The surface we are looking at belongs to a Vibrio protein annotated as containing a lysozyme inhibitor LprI N-terminal domain. It is a patch of short strands and loops, rich in aromatic side chains and glycines, and the binder covering it is a nanobody. Every structure and every verdict on binding here comes from computation, not measurement.

Here is the target: MRLLALTLLVWTLSTPLTFAQPSFDCTLASQVAEKVICGSKELSQLDQKITQRYLDTLESAQDDITSLRQTQRQWLMERNKCEYGFDCILQQSLQRLRELNSSYSEPFSWGGVLRQSPSLDAARVGSTYERQPITVLAQQSEYWNGYPWFKVVANGLQAYQWGGIICDPSMPDKTYCEE

And here is the starting nanobody: QVQLVESGGGLVQAGGSLRLSCAVSGRISTLKLVGWFRQAPGKEREFVAGIRLSDDTTYVADSAKGRFTISRDNAKNSVYLQMDSLKPEDTALYYCAAAGSSFERYRFALPVMPYWGQGTQVTVSS

This is the structural model for those sequences.
Amino acid sequence: MRLLALTLLVWTLSTPLTFAQPSFDCTLASQVAEKVICGSKELSQLDQKITQRYLDTLESAQDDITSLRQTQRQWLMERNKCEYGFDCILQQSLQRLRELNSSYSEPFSWGGVLRQSPSLDAARVGSTYERQPITVLAQQSEYWNGYPWFKVVANGLQAYQWGGIICDPSMPDKTYCEE
Amino acid sequence: QVQLVESGGGLVQAGGSLRLSCAVSGRISTLKLVGWFRQAPGKEREFVAGIRLSDDTTYVADSAKGRFTISRDNAKNSVYLQMDSLKPEDTALYYCAAAGSSFERYRFALPVMPYWGQGTQVTVSS
């Protein structure tokens, strides 16, 4: 078990499989904001959602393709102006996702507890009502009863909710969308 | 906001009975589930019995079937747990809980239940 081959294997295995990747190759990231996204599970998952919804909207939009491409480029420029600002990137990403979501099924909560950290033992910070629209920021590593926890935005707060009471159609194997 | 206040706990001999009450106040119209949970020392909190407010369907955990009955008085905004044939194993802190979701898959699961009372102690002596 010596340094050269195992070190290279460890590096390649740990980089692509443990994080939700953004829509771009992090080894080629040149913008400061892109590097911030690559270091954040929440921002990387948001970037993937934004890109997927953009591509879905682009494919279904028969008469507004030029405008849609222009607004996406403009949004990327504004996001990149955030530079190191994590909260700036987060707010730009949340706003863009809402803008793209006009014809998309939003994630929602089946209703339940919002918590300060991803655990049943964490302090309650609020609740969601049945079928309340929410924004899903990032899957967490913590699991309970077969579903992971998620960082979400609900009631104007960032909080944690258990995935078994969330429906995110983009993650049907990590949330619950059956009625 | 929803507030839950339990009462009726106490000390009882094995084989005896107790009736727990949960008074519900606040934004009651948003609620869909009310239930009873218990926690014995060194154990996890567990579901005991519950009621769906839309149609009064009741749910009772296997450990309590045939001994415990849940009921509701809508005029008093109260939910009752009638506990009969009490055993020392029923000794626990009993909590009333409520939720604004009747989500069928995980109804009465801890992630679903945001509103809790302070609890009432039930002690069953041999």

Numbering runs straight along each chain, without an antibody scheme. The binder works mainly through CDR3, where all the edits fall. Its F103 rests on target W110, I165 and Y176, its Y106 on Y147, W162 and G164, and its P111 on L120, W144 and W162. From CDR1, K32 forms a salt bridge with target E130. We compare each design with the reference, the best so far, which at first is this starting nanobody.

## Design 1: F103G and Y106N

With F103G and Y106N, affinity for the target will probably fall sharply. No reliable pose emerges, so we can only reason from what is removed: the rings that cover target W110, I165 and Y176, and Y147, W162 and G164. Glycine and asparagine offer little nonpolar surface in return. We keep the reference.

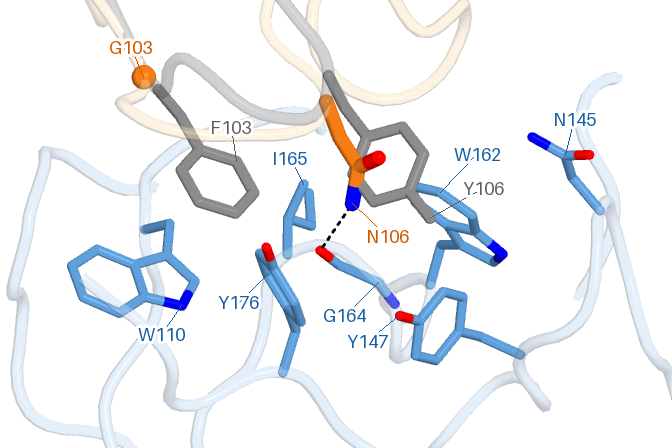
Y106N and F103G near target W110, Y147, W162 and Y176, with old side chains gray, new ones orange and target residues blue. These views use one predicted model apiece and draw its polar contacts as dashes; the text goes by what most predictions agree on, which may be fewer bonds.

## Design 2: R105F and P114Q

Next come R105F and P114Q, and the predicted call is much weaker binding. Binder F105 lies against target Y176, as the arginine does. Binder Q114 keeps the backbone hydrogen bond to R124 and adds a bond to S127, but gives up proline's contact with V113. Losing that contact, or proline's rigidity, may matter, though the contacts hardly explain so large a drop.

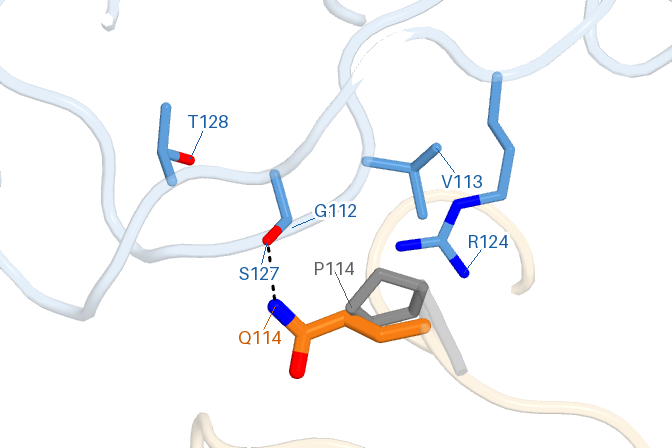
P114Q beside target V113, R124 and S127.

## Design 3: S101L and S102P

The S101L, S102P variant is expected to lose much of its affinity. The model cannot place it with confidence. In the reference, binder S101 hydrogen-bonds to the backbone of target W110 and sits against G111, while the backbone of S102 bonds to E130. Leucine has no hydroxyl and proline no backbone NH, so both links may be at risk.

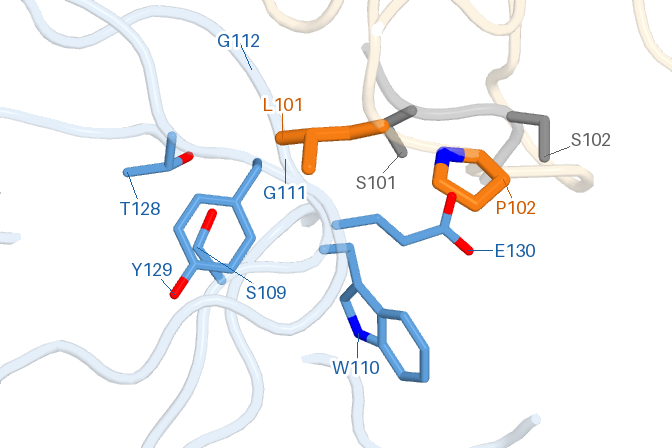
S101L and S102P, laid onto the reference pose, near target W110, G111 and E130.

## Design 4: S102T and F103N

The S102T, F103N variant is predicted to bind worse. Binder T102 only grazes target E130, without the backbone hydrogen bond. Binder N103 still meets W110 but no longer reaches I165 or Y176. Either loss could be responsible.

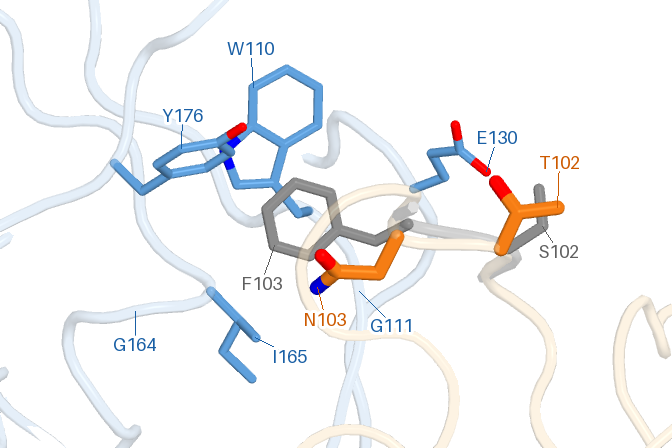
F103N and S102T with target W110, E130, I165 and Y176.

## Design 5: S101N and Y115T

We evaluate S101N with Y115T, and the pair hurts predicted binding. Binder N101 stays against target G111 but loses the bond to the W110 backbone, so being polar seems insufficient here. T115 loses the tyrosine's faint touch on target S127. Binder R45 also ends up near target R124, bringing positive charges together.

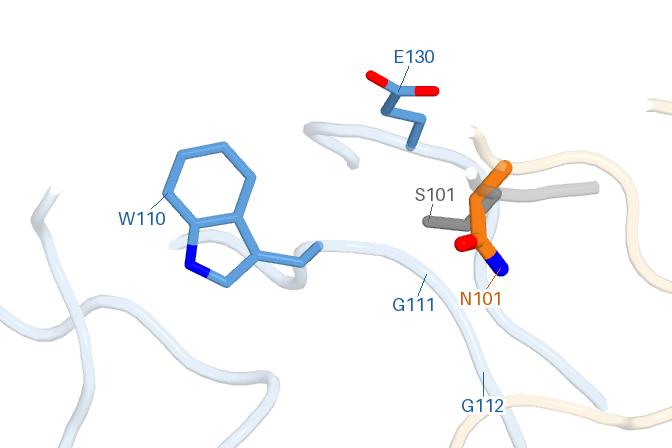
S101N near target W110 and G111.

## Design 6: Y106T and Y115I

Given Y106T and Y115I, affinity will probably decrease. Binder T106 contacts target W162 and I165 but leaves Y147 and G164, and binder F103 slips off I165. I115 makes no lasting contact, where tyrosine brushes S127. Threonine is plausibly too small to stand in for the ring at 106. The starting nanobody is still our reference.

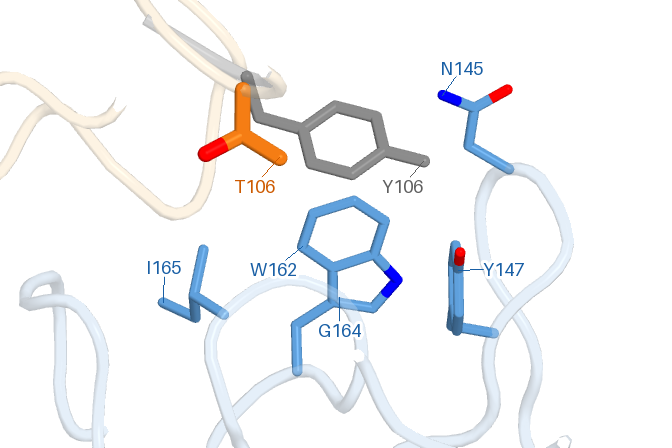
Y106T among target Y147, W162, G164 and I165.

## Design 7: G100Q and E104P

For G100Q and E104P, the predicted call is stronger binding. Binder G100 scarcely meets target E130, whereas glutamine reaches out and hydrogen-bonds to S127. Position 104 has no stable contact before or after, though proline might stiffen the loop. We cannot divide the credit, and both edits enter the reference.

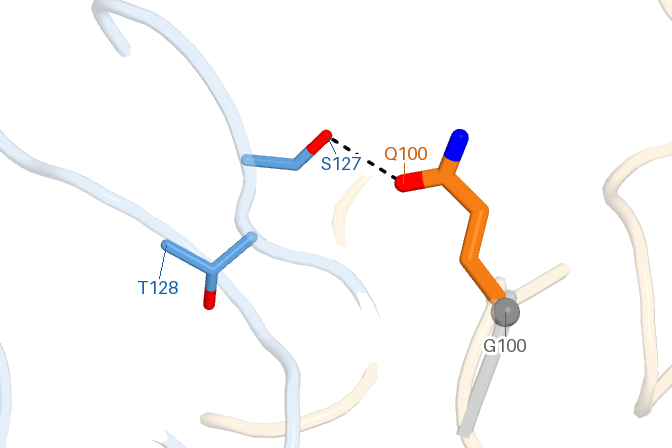
G100Q beside target S127 and T128.

## Design 8: S101P and Y106N

The S101P, Y106N variant is expected to lose a great deal of affinity. It has no dependable pose. Proline removes the hydroxyl that bonds to the backbone of target W110, and asparagine removes the ring that lies on Y147, W162 and G164. Either change could unseat the loop.

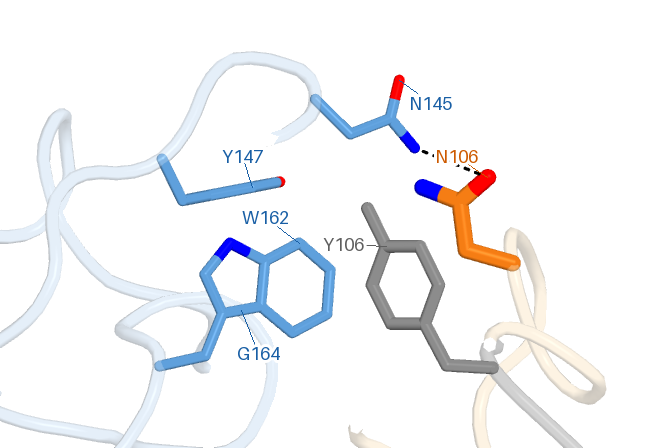
Y106N near target Y147, W162 and G164.

## Design 9: S101D and S102T

The S101D, S102T variant binds far worse in the prediction. Its placement is uncertain, so the links to target W110 and E130 cannot be followed. Aspartate normally cannot donate a hydrogen bond as serine does, and it brings a negative charge near E130. Threonine at 102 also accompanies the loss of the E130 bond in design 4.

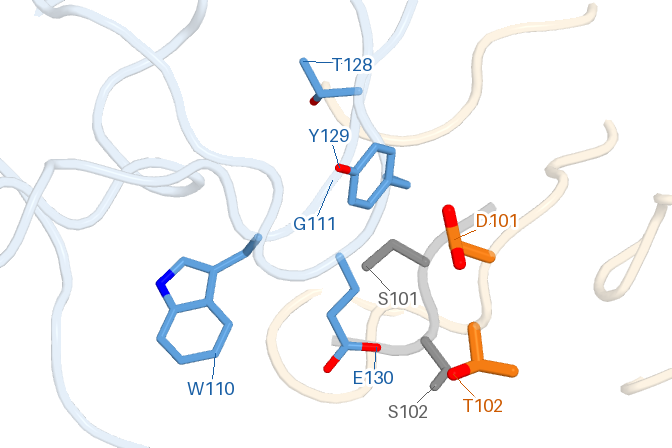
S101D and S102T near target W110, G111 and E130.

## Design 10: Y106F and V112L

We evaluate Y106F with V112L, and the pair helps predicted binding. Binder F106 covers target Y147, W162 and G164 just as tyrosine does, suggesting that the hydroxyl is dispensable. Binder L112, like valine, only skims target G111, G112, V113 and I165. These unchanged contacts do not explain the gain. Both edits carry forward.

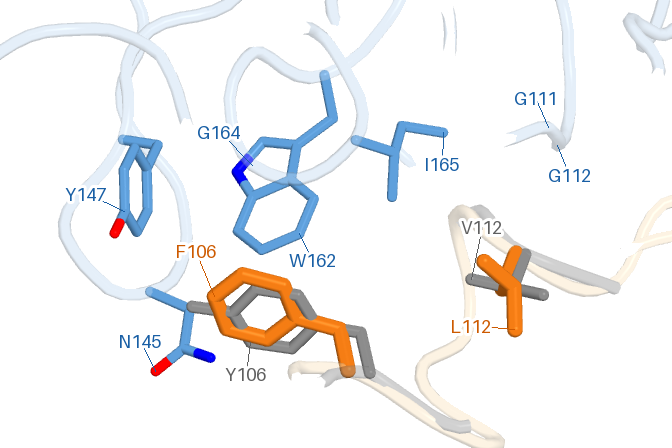
Y106F and V112L with target G111, G112, Y147, W162, G164 and I165.

## Design 11: S102H and F106S

With S102H and F106S, affinity will probably drop steeply. The model finds no convincing pose. Serine is presumably too small and polar to cover target Y147, W162 and G164, and histidine adds bulk where the binder's backbone bonds to E130.

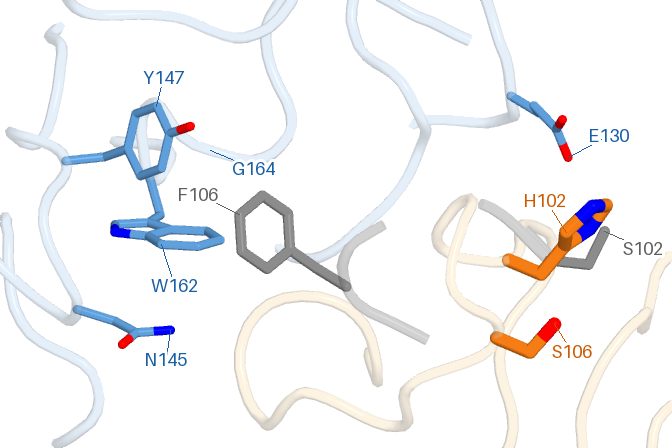
F106S and S102H, overlaid on the reference pose, near target E130, Y147 and W162.

## Design 12: S101H and P111L

Now S101H and P111L, where the predicted call is greatly reduced binding. No pose can be trusted. In the reference, binder P111 nestles against target L120, W144 and W162 and makes a backbone-to-backbone hydrogen bond with V113. Leucine is nonpolar too, but lacks the ring that may hold this geometry. Histidine, meanwhile, may crowd serine's place by target W110, G111 and E130.

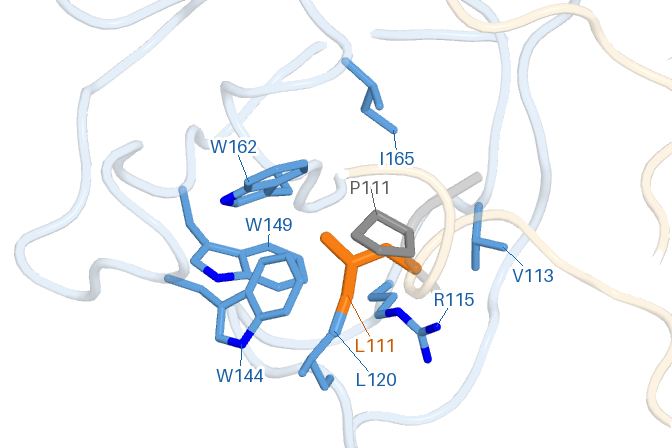
P111L among target V113, L120, W144 and W162.

## Design 13: F103I and R105G

The F103I, R105G variant is expected to shed much of its affinity. Binder I103 holds target W110 but loses I165 and Y176, and G105 trades arginine's packing on Y176 for a backbone hydrogen bond. Binder P104 picks up target E179, but Q100 loses its bond to S127 and S101 leaves G111. The loop appears to shift, with costs beyond the edited positions.

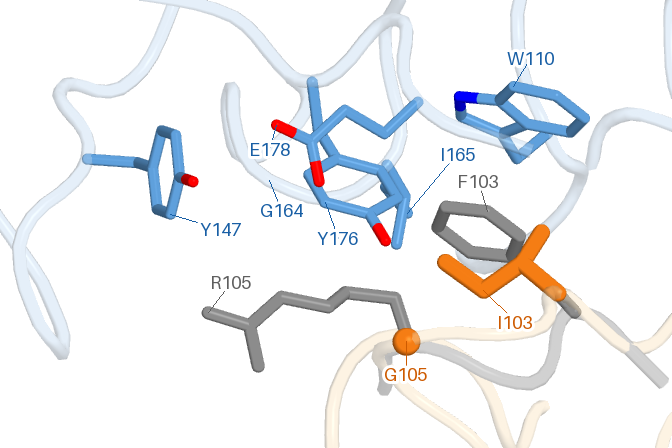
F103I and R105G with target W110, I165 and Y176.

## Design 14: F103V and P111M

The F103V, P111M variant is modelled as binding far worse. It settles into no credible pose. Valine is probably too short to span target W110, I165 and Y176, and flexible methionine may not reproduce proline's fit against L120, W144 and W162. Both edits stay hydrophobic, which suggests that shape matters as well.

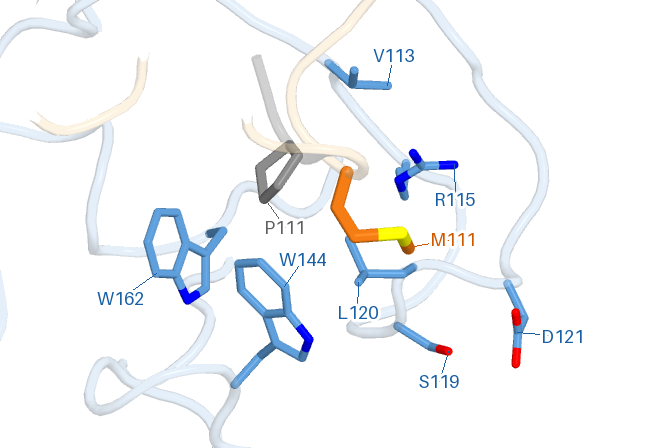
P111M, laid onto the reference pose, near target V113, L120, W144 and W162.

## Design 15: S102N and Y115W

We evaluate S102N with Y115W, and the pair improves predicted binding. Binder N102 keeps the backbone bond to target E130, and W115, like tyrosine, only brushes R124 and S127. The gains appear elsewhere: binder Q100 now bonds to the backbone of target T128 and rests on Y129, and binder L112 settles against I165. Perhaps the loop seats more snugly, though we cannot say through which edit. This becomes the reference.

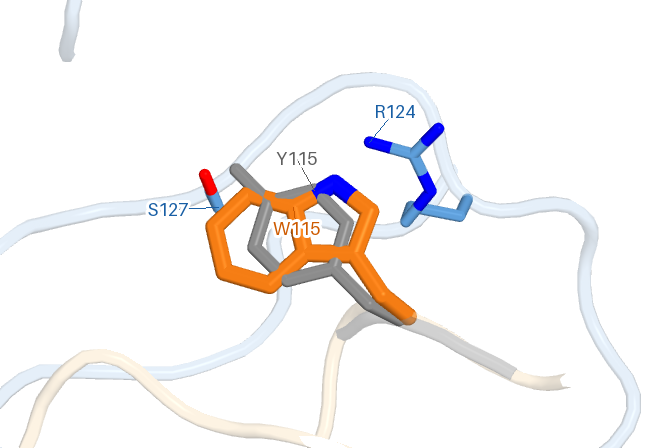
Y115W beside target R124 and S127.

## Design 16: F103S and F106W

Given F103S and F106W, affinity will probably decrease a great deal. Binder W106 keeps target Y147, W162 and G164, adds I165 and hydrogen-bonds to the G164 backbone. But S103 lets go of W110, I165 and Y176, and binder L112 loses I165. The missing ring at 103 is a likely cause, although tryptophan could also be displacing its neighbours.

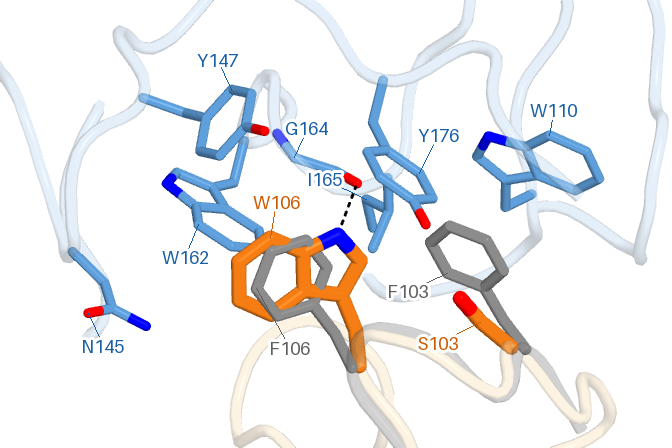
F106W and F103S with target W110, Y147, W162, G164, I165 and Y176.

## Design 17: N102P and P111Y

For N102P and P111Y, the predicted call is far weaker binding. The pose is unresolved. Proline at 102 has no backbone NH to offer target E130, and tyrosine may be too large for the spot that binder P111 fills among L120, W144 and W162.

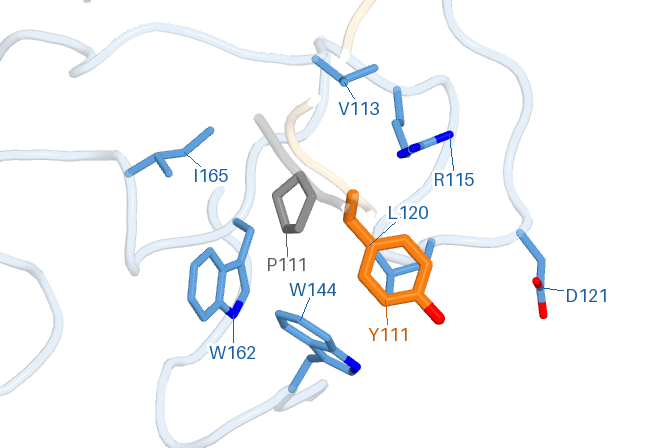
P111Y, overlaid on the reference pose, near target V113, L120, W144 and W162.

## Design 18: N102P and F106L

The N102P, F106L variant is expected to suffer a large loss of affinity. Again there is no reliable pose. Leucine lacks the flat face that phenylalanine lays on target Y147, W162 and G164, but proline's threat to the E130 bond could be enough by itself. The reference stands.

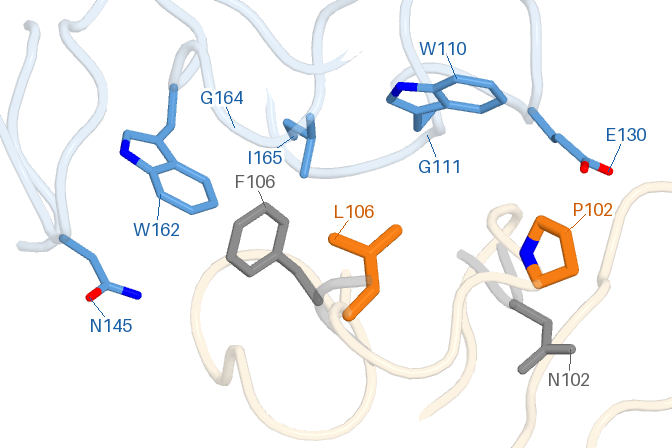
F106L and N102P near target E130, W162 and G164.

## What the target wants

The best overall is design 15, which carries G100Q, S102N, E104P, Y106F, V112L and Y115W. Its modelled interface is confident, and it is predicted to bind far better than the start.

Here is its sequence: QVQLVESGGGLVQAGGSLRLSCAVSGRISTLKLVGWFRQAPGKEREFVAGIRLSDDTTYVADSAKGRFTISRDNAKNSVYLQMDSLKPEDTALYYCAAAQSNFPRFRFALPLMPWWGQGTQVTVSS

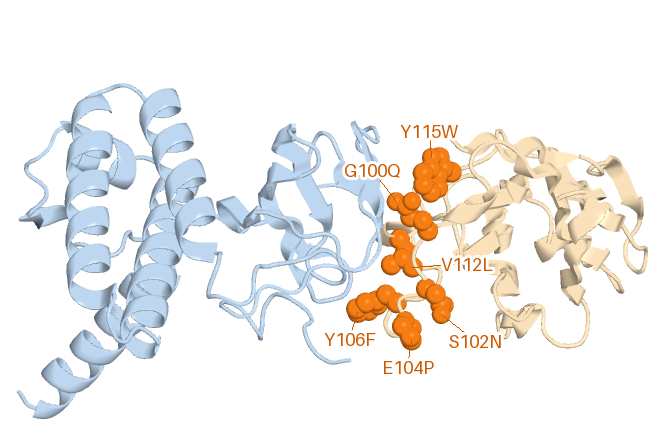
The whole final complex, with the target pale blue, the binder pale orange and side chains that differ from the start as orange spheres.

Because edits come in pairs, our conclusions about single positions are inferences. The predictions favor a nonpolar core on the binder: phenylalanine at 103 across target W110, I165 and Y176, phenylalanine or tyrosine at 106 on Y147, W162 and G164, and proline at 111 against L120, W144 and W162.

Around that core, they favor serine at binder 101 for the backbone of target W110, and asparagine or serine at 102, preserving the backbone bond to E130. Binder Q100 reaches target T128 and Y129, and binder L112 meets I165. P104 and W115 accompany gains without firm contacts of their own. The best design also retains binder K32, R105, L110 and P114, facing target E130, Y176, L120 and V113 respectively.

The predictions argue against giving up the ring at binder 103 or 106, replacing S101 or P111, or putting proline, threonine or histidine at 102. They favor keeping the core rings and the backbone hydrogen bonds, and seeking gains through conservative edits or at lightly engaged positions.